The target is a copper chaperone from Massilia cavernae.

Target sequence: MSHNARIDAPIHMREIPMTYINLQLASSLHEAAVSRVVRALRAVPGVHAVDAQSEKSTVGINFDQDRTSQQELENVLADIGHRAKQNHSNGSCCGSCGG

Starting nanobody, numbered sequentially along the chain: QVQLQESGGGLVQAGGSLRLSCAASGSIFSIYETGWYRQAPGKQRELLASINSRGGPYYADSVKDRFTISRDNAKNTVYLQINSLKPEDTAVYYCNSLHELSPFFYEVYWGQGTQVTVSS

Computed backbone of the complex, before any changes:
Amino acid sequence: MSHNARIDAPIHMREIPMTYINLQLASSLHEAAVSRVVRALRAVPGVHAVDAQSEKSTVGINFDQDRTSQQELENVLADIGHRAKQNHSNGSCCGSCGG
Amino acid sequence: QVQLQESGGGLVQAGGSLRLSCAASGSIFSIYETGWYRQAPGKQRELLASINSRGGPYYADSVKDRFTISRDNAKNTVYLQINSLKPEDTAVYYCNSLHELSPFFYEVYWGQGTQVTVSS
Repeated sequence: MSHNARIDAPIHMREIPMTYINLQLASSLHEAAVSRVVRALRAVPGVHAVDAQSEKSTVGINFDQDRTSQQELENVLADIGHRAKQNHSNGSCCGSCGG
Repeated sequence: QVQLQESGGGLVQAGGSLRLSCAASGSIFSIYETGWYRQAPGKQRELLASINSRGGPYYADSVKDRFTISRDNAKNTVYLQINSLKPEDTAVYYCNSLHELSPFFYEVYWGQGTQVTVSS
């Protein structure tokens, strides 16, 4: 299950729940690449905000989970060469990750 | 907040031209970039052209010979001139703006769209 928009308490919608994710990129996000990342994400229906932190190489995204998904957004990033790290919480690090 | 209002769409015969307008109101100082997209029935929304706050344009390869983006800062309006229209250009045309809240932090706004219908 993706992160739930209820974590973003100052943003209250009346009709559409918003979901926030913060993706750690596998490679460095230099300032020259920020515009390409933002251009790709802004075009996805349901994306409402993009926070590209070049110093941390992270991308925060607010989106409508009825219109898109974390997996779709990760695919968009991978298609332009900015793959997110595999740090999903659907596997236990103690059992599955160590494998 | 920013509100975007598109206008200038309509029914036009093939070979004709239209000028679409995207008028912005509200907190317009924070606009980083405005772009024009279109969405035909059953297709994904596609970027056509964009223009940044310094007036630097960008065009998709598919339209750069026929479309021209421009801005009028006094009117807070971005224009898309679309020439030599073909039935394949029939779509809802949307403007989209990025609002810079802080460096590298953007909100995304869409207009409601304007219909362009090109008859043969």

All structures here are computed, and the effect of each edit on binding is predicted from them rather than measured.

The binder with Y58T/L98K/F104L is predicted to fall far short of the working design, at this point the starting nanobody, and has no reliable pose. In CDR3, L98 originally packs against target V38 and R42, and F104 against target E31, V34 and A52, while Y58 in CDR2 only grazes target R39. A lysine beside that R42 may be repelled, though the edits cannot be judged separately.

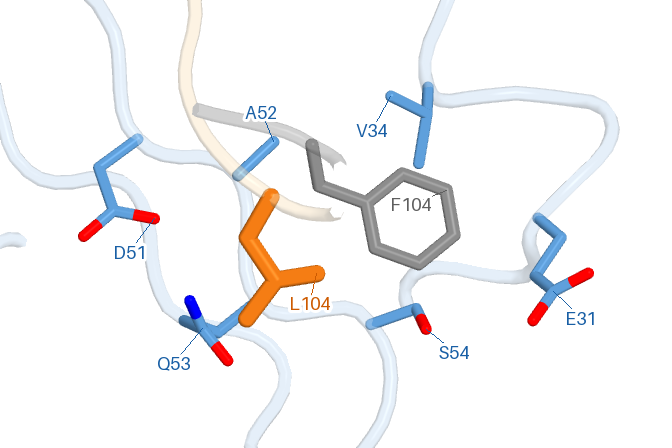
F104L is shown on the earlier pose near target E31, V34 and A52, with the old side chain gray, the new one orange and target residues blue. Each close-up shows one of several predicted models, with close polar atoms joined by dashes; the text goes by what most predictions agree on, which may be fewer bonds.

The predicted effect of Y58S/F104V/V108F on binding is a reduction. S58 makes no lasting contact, and V104 keeps its backbone hydrogen bond to target A52 but trades target E31 and V34 for Q53. F108 adds target V38, V47 and V50 to the valine's contacts with R42 and H48, so broader contact does not ensure a better design.

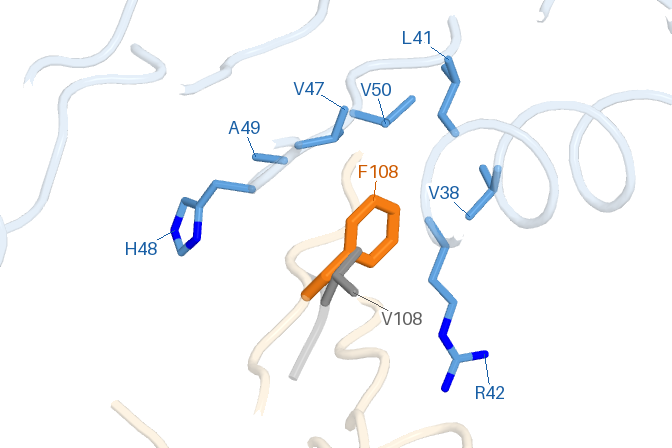
V108F is shown with target V38, R42, V47, H48 and V50.

Swapped into the working design, L98I/F104L/F105H is predicted to impair binding severely. All three CDR3 positions normally pack on the target, F105 against its D51. Changing their shapes together may spoil the loop's fit, but the variant's placement is too uncertain to tell.

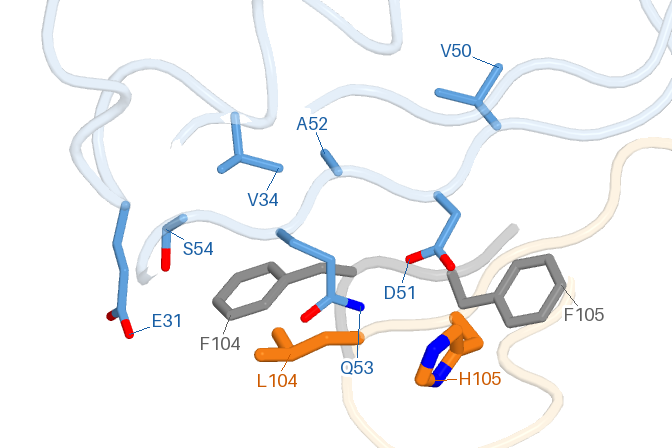
F104L/F105H is laid onto the earlier pose beside target V34, D51 and A52.

For the T34N/F105Y/Y106R/E107R variant, predicted binding is much worse, with no dependable pose. T34 in CDR1 and E107 in CDR3 are marginal contacts, whereas Y106 rests on target V38 and pairs its backbone with target V50. Two added arginines may be unwelcome on a target face that already carries R39 and R42.

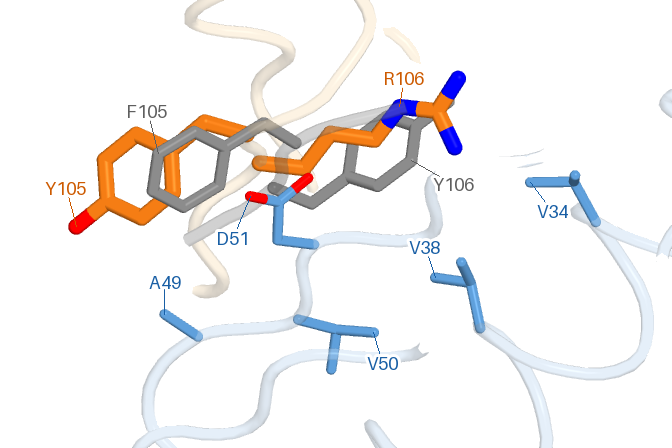
Y106R/F105Y is overlaid on the earlier pose near target V38, V50 and D51.

The binder with T34E/F105L/V108I is predicted to underperform the working design by a wide margin. E34 forms no salt bridge with target R42, L105 still meets target D51, and I108 adds target A49. Binder N96 loses a backbone hydrogen bond with R42, while binder Y37 and E107 gain bonds to target R42 and H12, respectively. These modest shifts do not explain so large a drop.

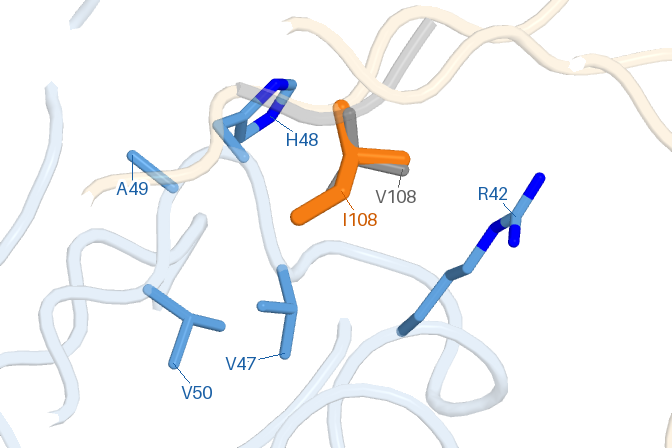
V108I is shown with target R42, H48 and A49.

The effect of N96R/F104Y/F105L on predicted binding is a steep reduction, and no trustworthy pose emerges. N96 in CDR3 normally makes two hydrogen bonds with target R42. Arginine would put a long, like-charged side chain there, a plausible cost on top of altering both phenylalanines.

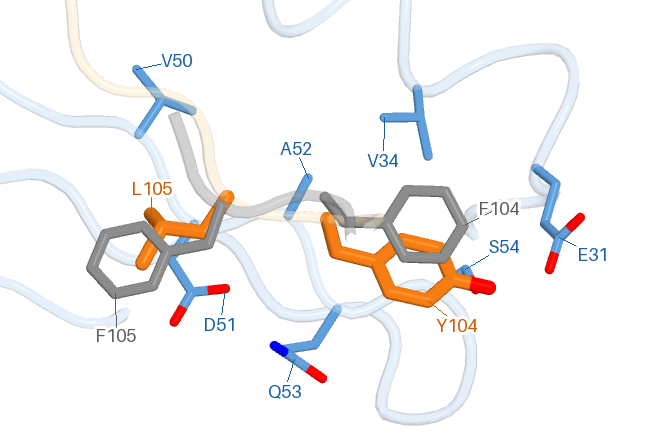
F104Y/F105L is placed on the earlier pose by target V34, D51 and A52.

Introduced into the working design, T34Q/S50Q/E107D is predicted to weaken binding greatly, leaving the pose unresolved. Binder T34 only brushes target R42, E107 skims target H48 and A49, and S50 in CDR2 has no steady partner. Such sparse contacts offer no explanation.

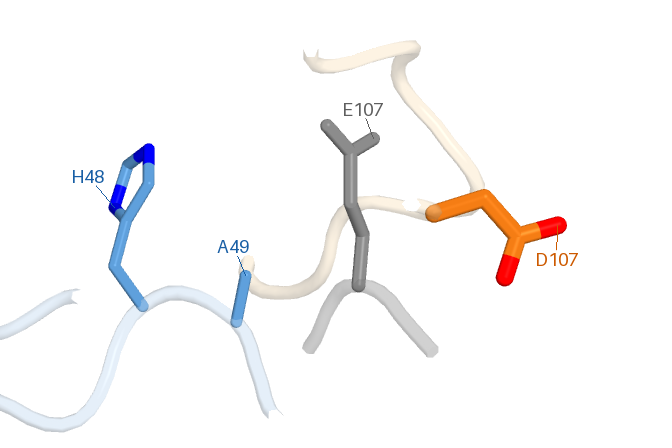
E107D is shown beside target H48 and A49.

The T34I/E107L/V108I variant is predicted to bind better, and it becomes the working design. I34 and L107 remain at the fringe, and I108 keeps the valine's packing on target R42 and H48 and its backbone bond to H48. Binder E33 gains a backbone hydrogen bond to R42, binder N96 now packs against it, and framework R45 no longer sits near the like-charged target R67. A snugger fit around R42 may be responsible. V108I also appeared in a much weaker variant, so it cannot take the credit alone.

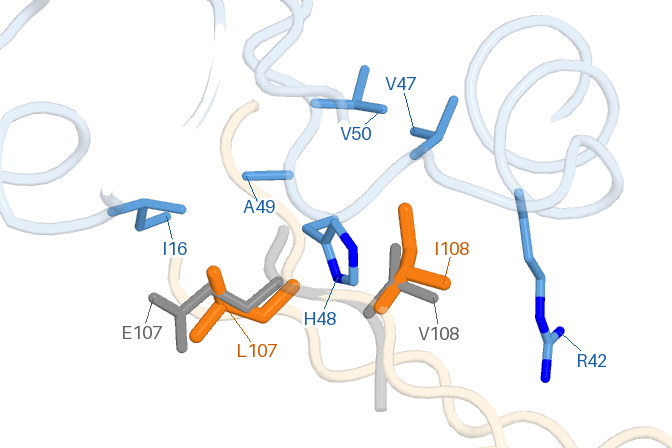
V108I/E107L is shown with target R42, H48 and A49.

The binder with I28T/F104G/Y106F/L107P is predicted to trail the working design badly and cannot be placed reliably. I28 in CDR1 has no steady contact, while F104 by now packs on target A52 and Q53. Proline at 107 lacks a backbone NH and could distort the stretch where binder residues 104, 106 and 108 pair with the target's strand. Y106 also loses its hydroxyl.

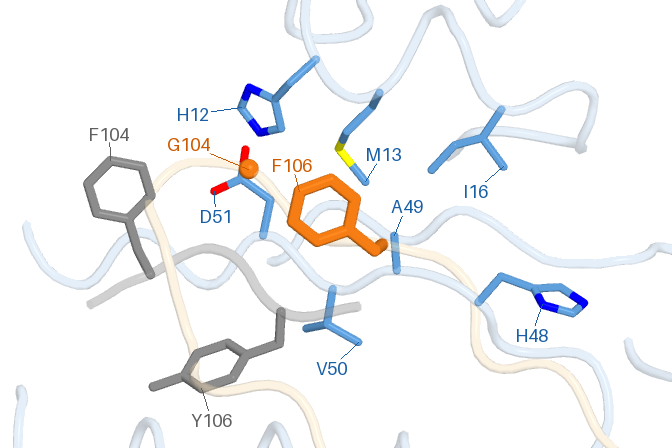
Y106F/F104G is laid onto the earlier pose near target H48, V50 and D51.

The predicted effect of S97F/L98Y/P103Y/L107S is a large loss of binding, without a credible pose. Of these CDR3 residues, only L98 packs firmly, against target V38 and R42. Three new aromatic rings may crowd the loop.

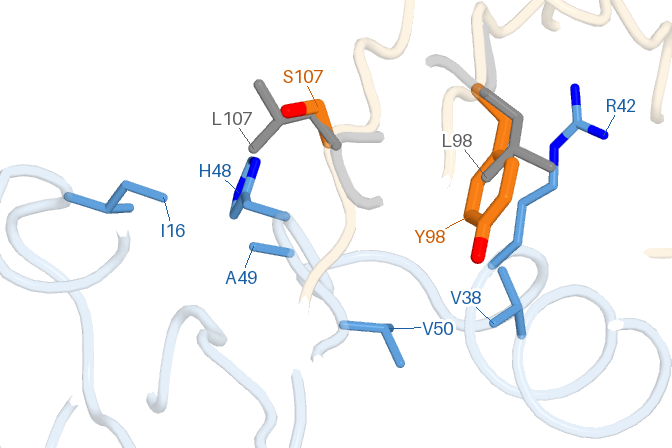
L98Y/L107S is overlaid on the earlier pose with target V38, R42, H48 and A49.

Swapped into the working design, I34V/F105M/Y106N is predicted to impair binding sharply, and the pose is uncertain. The edits trim a marginal CDR1 contact and remove the rings that cover target A49 and D51 (from 105) and V38 (from 106). Small, polar asparagine is probably a poor partner for that valine.

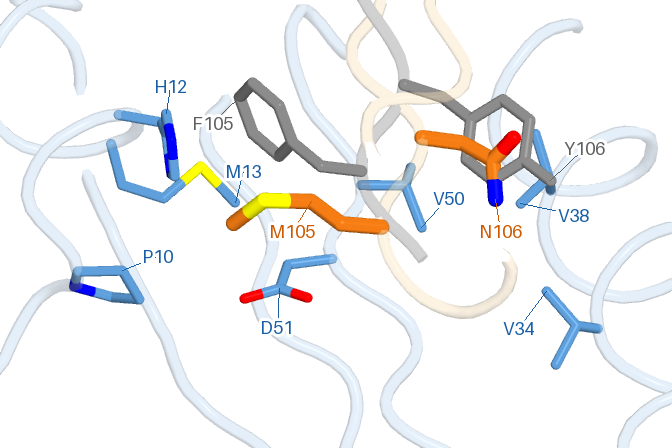
F105M/Y106N is shown with target V38, V50 and D51.

For the L98D/F105Y/Y106F/I108Y variant, the interface is predicted to bind far worse, with no convincing placement. Aspartate might complement target R42, but it gives up leucine's nonpolar contact with target V38. The other edits alter all three side chains that pack along the strand pairing, so the cause stays open.

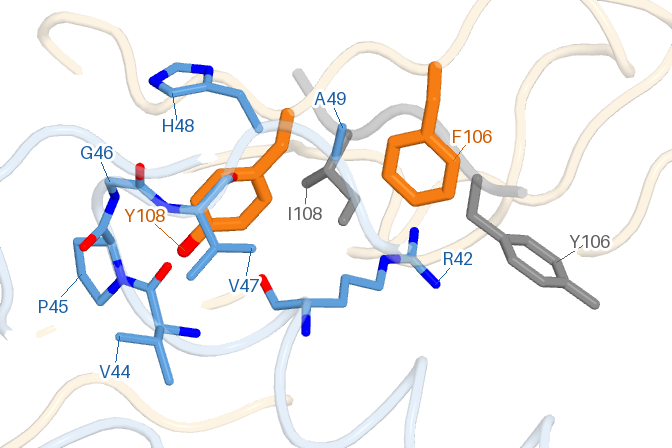
I108Y/Y106F is placed on the earlier pose near target R42, V47 and H48.

The binder with N52T/G56R/L101E/F104G is predicted to outbind the working design and replaces it. Positions 52 and 56 in CDR2 and 101 in CDR3 have no steady target contact before or after. G104 gives up packing on target A52 and Q53 but keeps the backbone bond to A52, so the ring appears dispensable in this setting. Binder R45 is again near target R67. The contacts do not explain the gain, and F104G was also part of a much weaker variant.

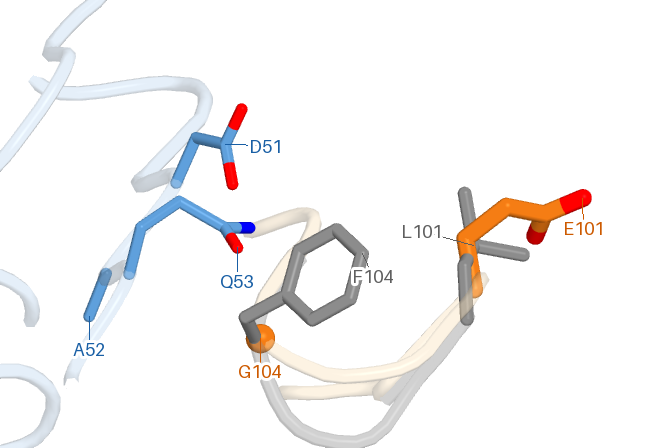
F104G/L101E is shown near target D51, A52 and Q53.

The effect of S97N/F105W/I108F on predicted binding is a major reduction. N97 stays peripheral, W105 keeps target D51 but loses A49, and F108 again spreads onto target V38, V47 and V50. Meanwhile binder L98 loses V38, E33 stops packing on target R42, and N96 loses its bond to that arginine's backbone. The ring at 108 may displace its neighbours, consistent with every aromatic tried there belonging to a weaker design.

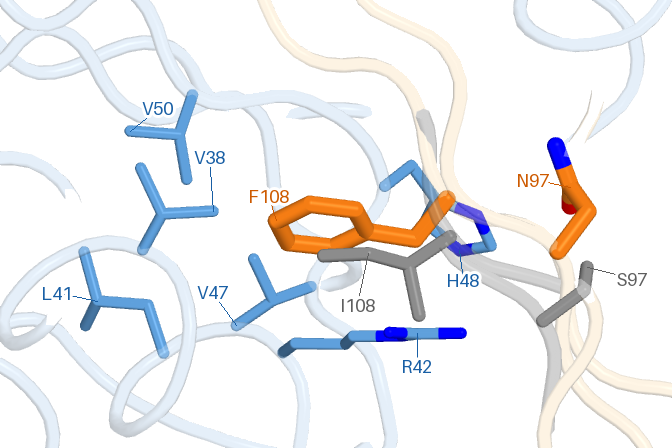
I108F/S97N is shown with target V38, R42, V47 and V50.

Put into the working design, S97L/L98R/Y109R is predicted to damage binding heavily, and the binder docks differently. L97 has no steady contact, and R98 leaves target V38 and R42 for I11. Position 109 in CDR3, previously without a steady partner, now forms a salt bridge with target D51 and contacts A52 and Q53. Repulsion between binder R98 and target R42 may encourage the move.

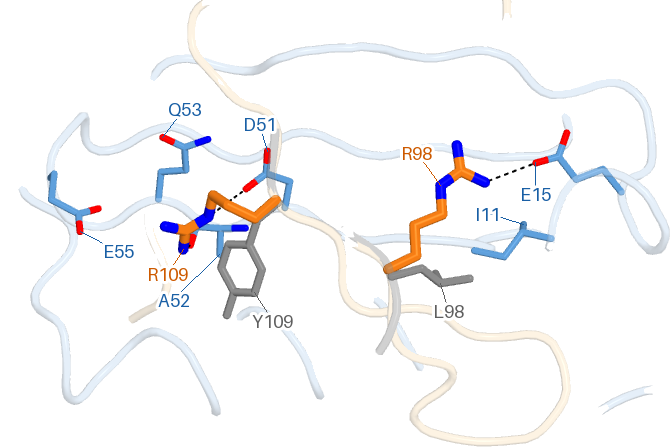
L98R/Y109R is shown with target I11, D51, A52 and Q53, with the old binder laid onto the new pose.

The Y32E/L98E/E100L variant is predicted to bind much worse. Binder positions 32 and 100 remain without steady contacts, and binder P103 gains a backbone bond to target Q53. E98 forms a salt bridge with target R42 but loses V38, suggesting that charge pairing cannot replace leucine's fit.

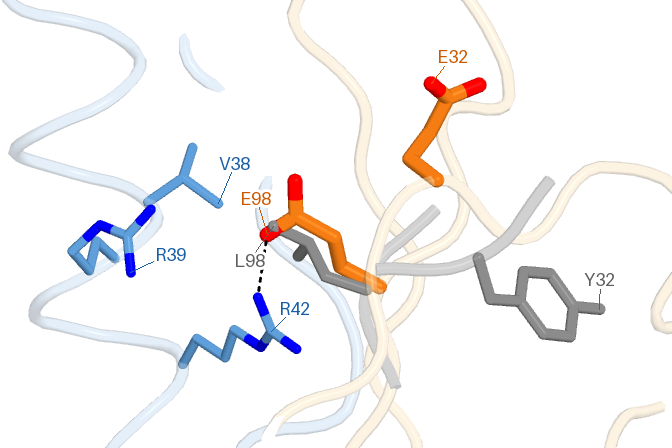
L98E/Y32E is shown with target V38, R39 and R42.

The binder with P103L/F105T/Y106F is predicted to fall well below the working design and has no reliable pose. P103 only grazes target Q53 but may stiffen the loop, and threonine offers less surface than F105 to target A49 and D51. F106 keeps a ring, yet every variant lacking this tyrosine is left without a dependable pose, always with other edits present.

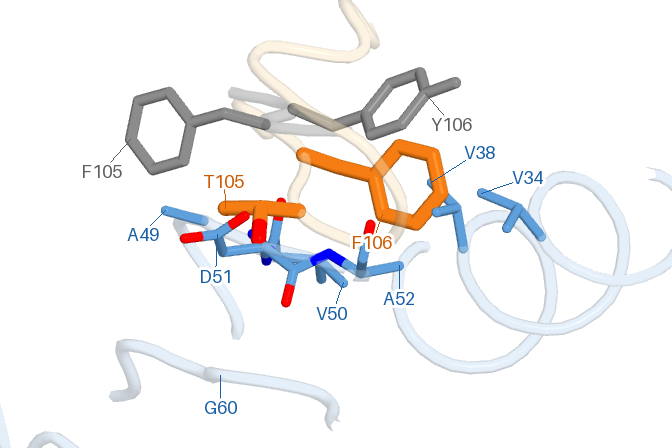
Y106F/F105T is laid onto the earlier pose beside target V38, A49, V50 and D51.

The best design carries T34I/E107L/V108I and N52T/G56R/L101E/F104G. It is predicted to bind far better than the starting nanobody, with a confidently modelled interface.

Final sequence: QVQLQESGGGLVQAGGSLRLSCAASGSIFSIYEIGWYRQAPGKQRELLASITSRGRPYYADSVKDRFTISRDNAKNTVYLQINSLKPEDTAVYYCNSLHEESPGFYLIYWGQGTQVTVSS

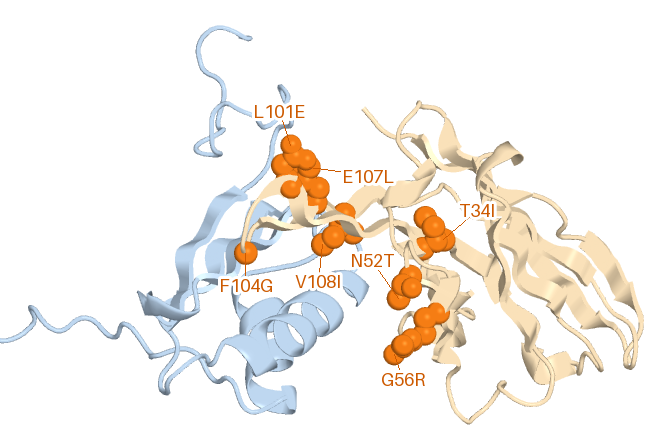
The final complex is shown with the target pale blue, the binder pale orange and side chains that differ from the start as orange spheres.

The predictions favor a binder that grips both the target's helix and its neighbouring strand. On the helix, target R42 is the hub: acidic binder E33 forms salt bridges with it and with target R39, while the small amide of binder N96 supplies hydrogen bonding. Binder L98 and Y106 cover target V38, and framework Y37 and W110 lay aromatic rings on target A43. Along the strand, the backbones of binder 104, 106 and 108 pair with target A52, V50 and H48, respectively. The favored side chains are phenylalanine at 105, over target A49 and D51, and a branched aliphatic at 108. Glycine can suffice at 104, and the best design has nonpolar residues at the marginal positions 34 and 107.

The predictions argue against replacing binder L98, F105 or Y106, and against arginine at 96, proline at 107 or an aromatic at 108. Because every trial combines several edits, these preferences are inferences from patterns, and no single edit's effect is established.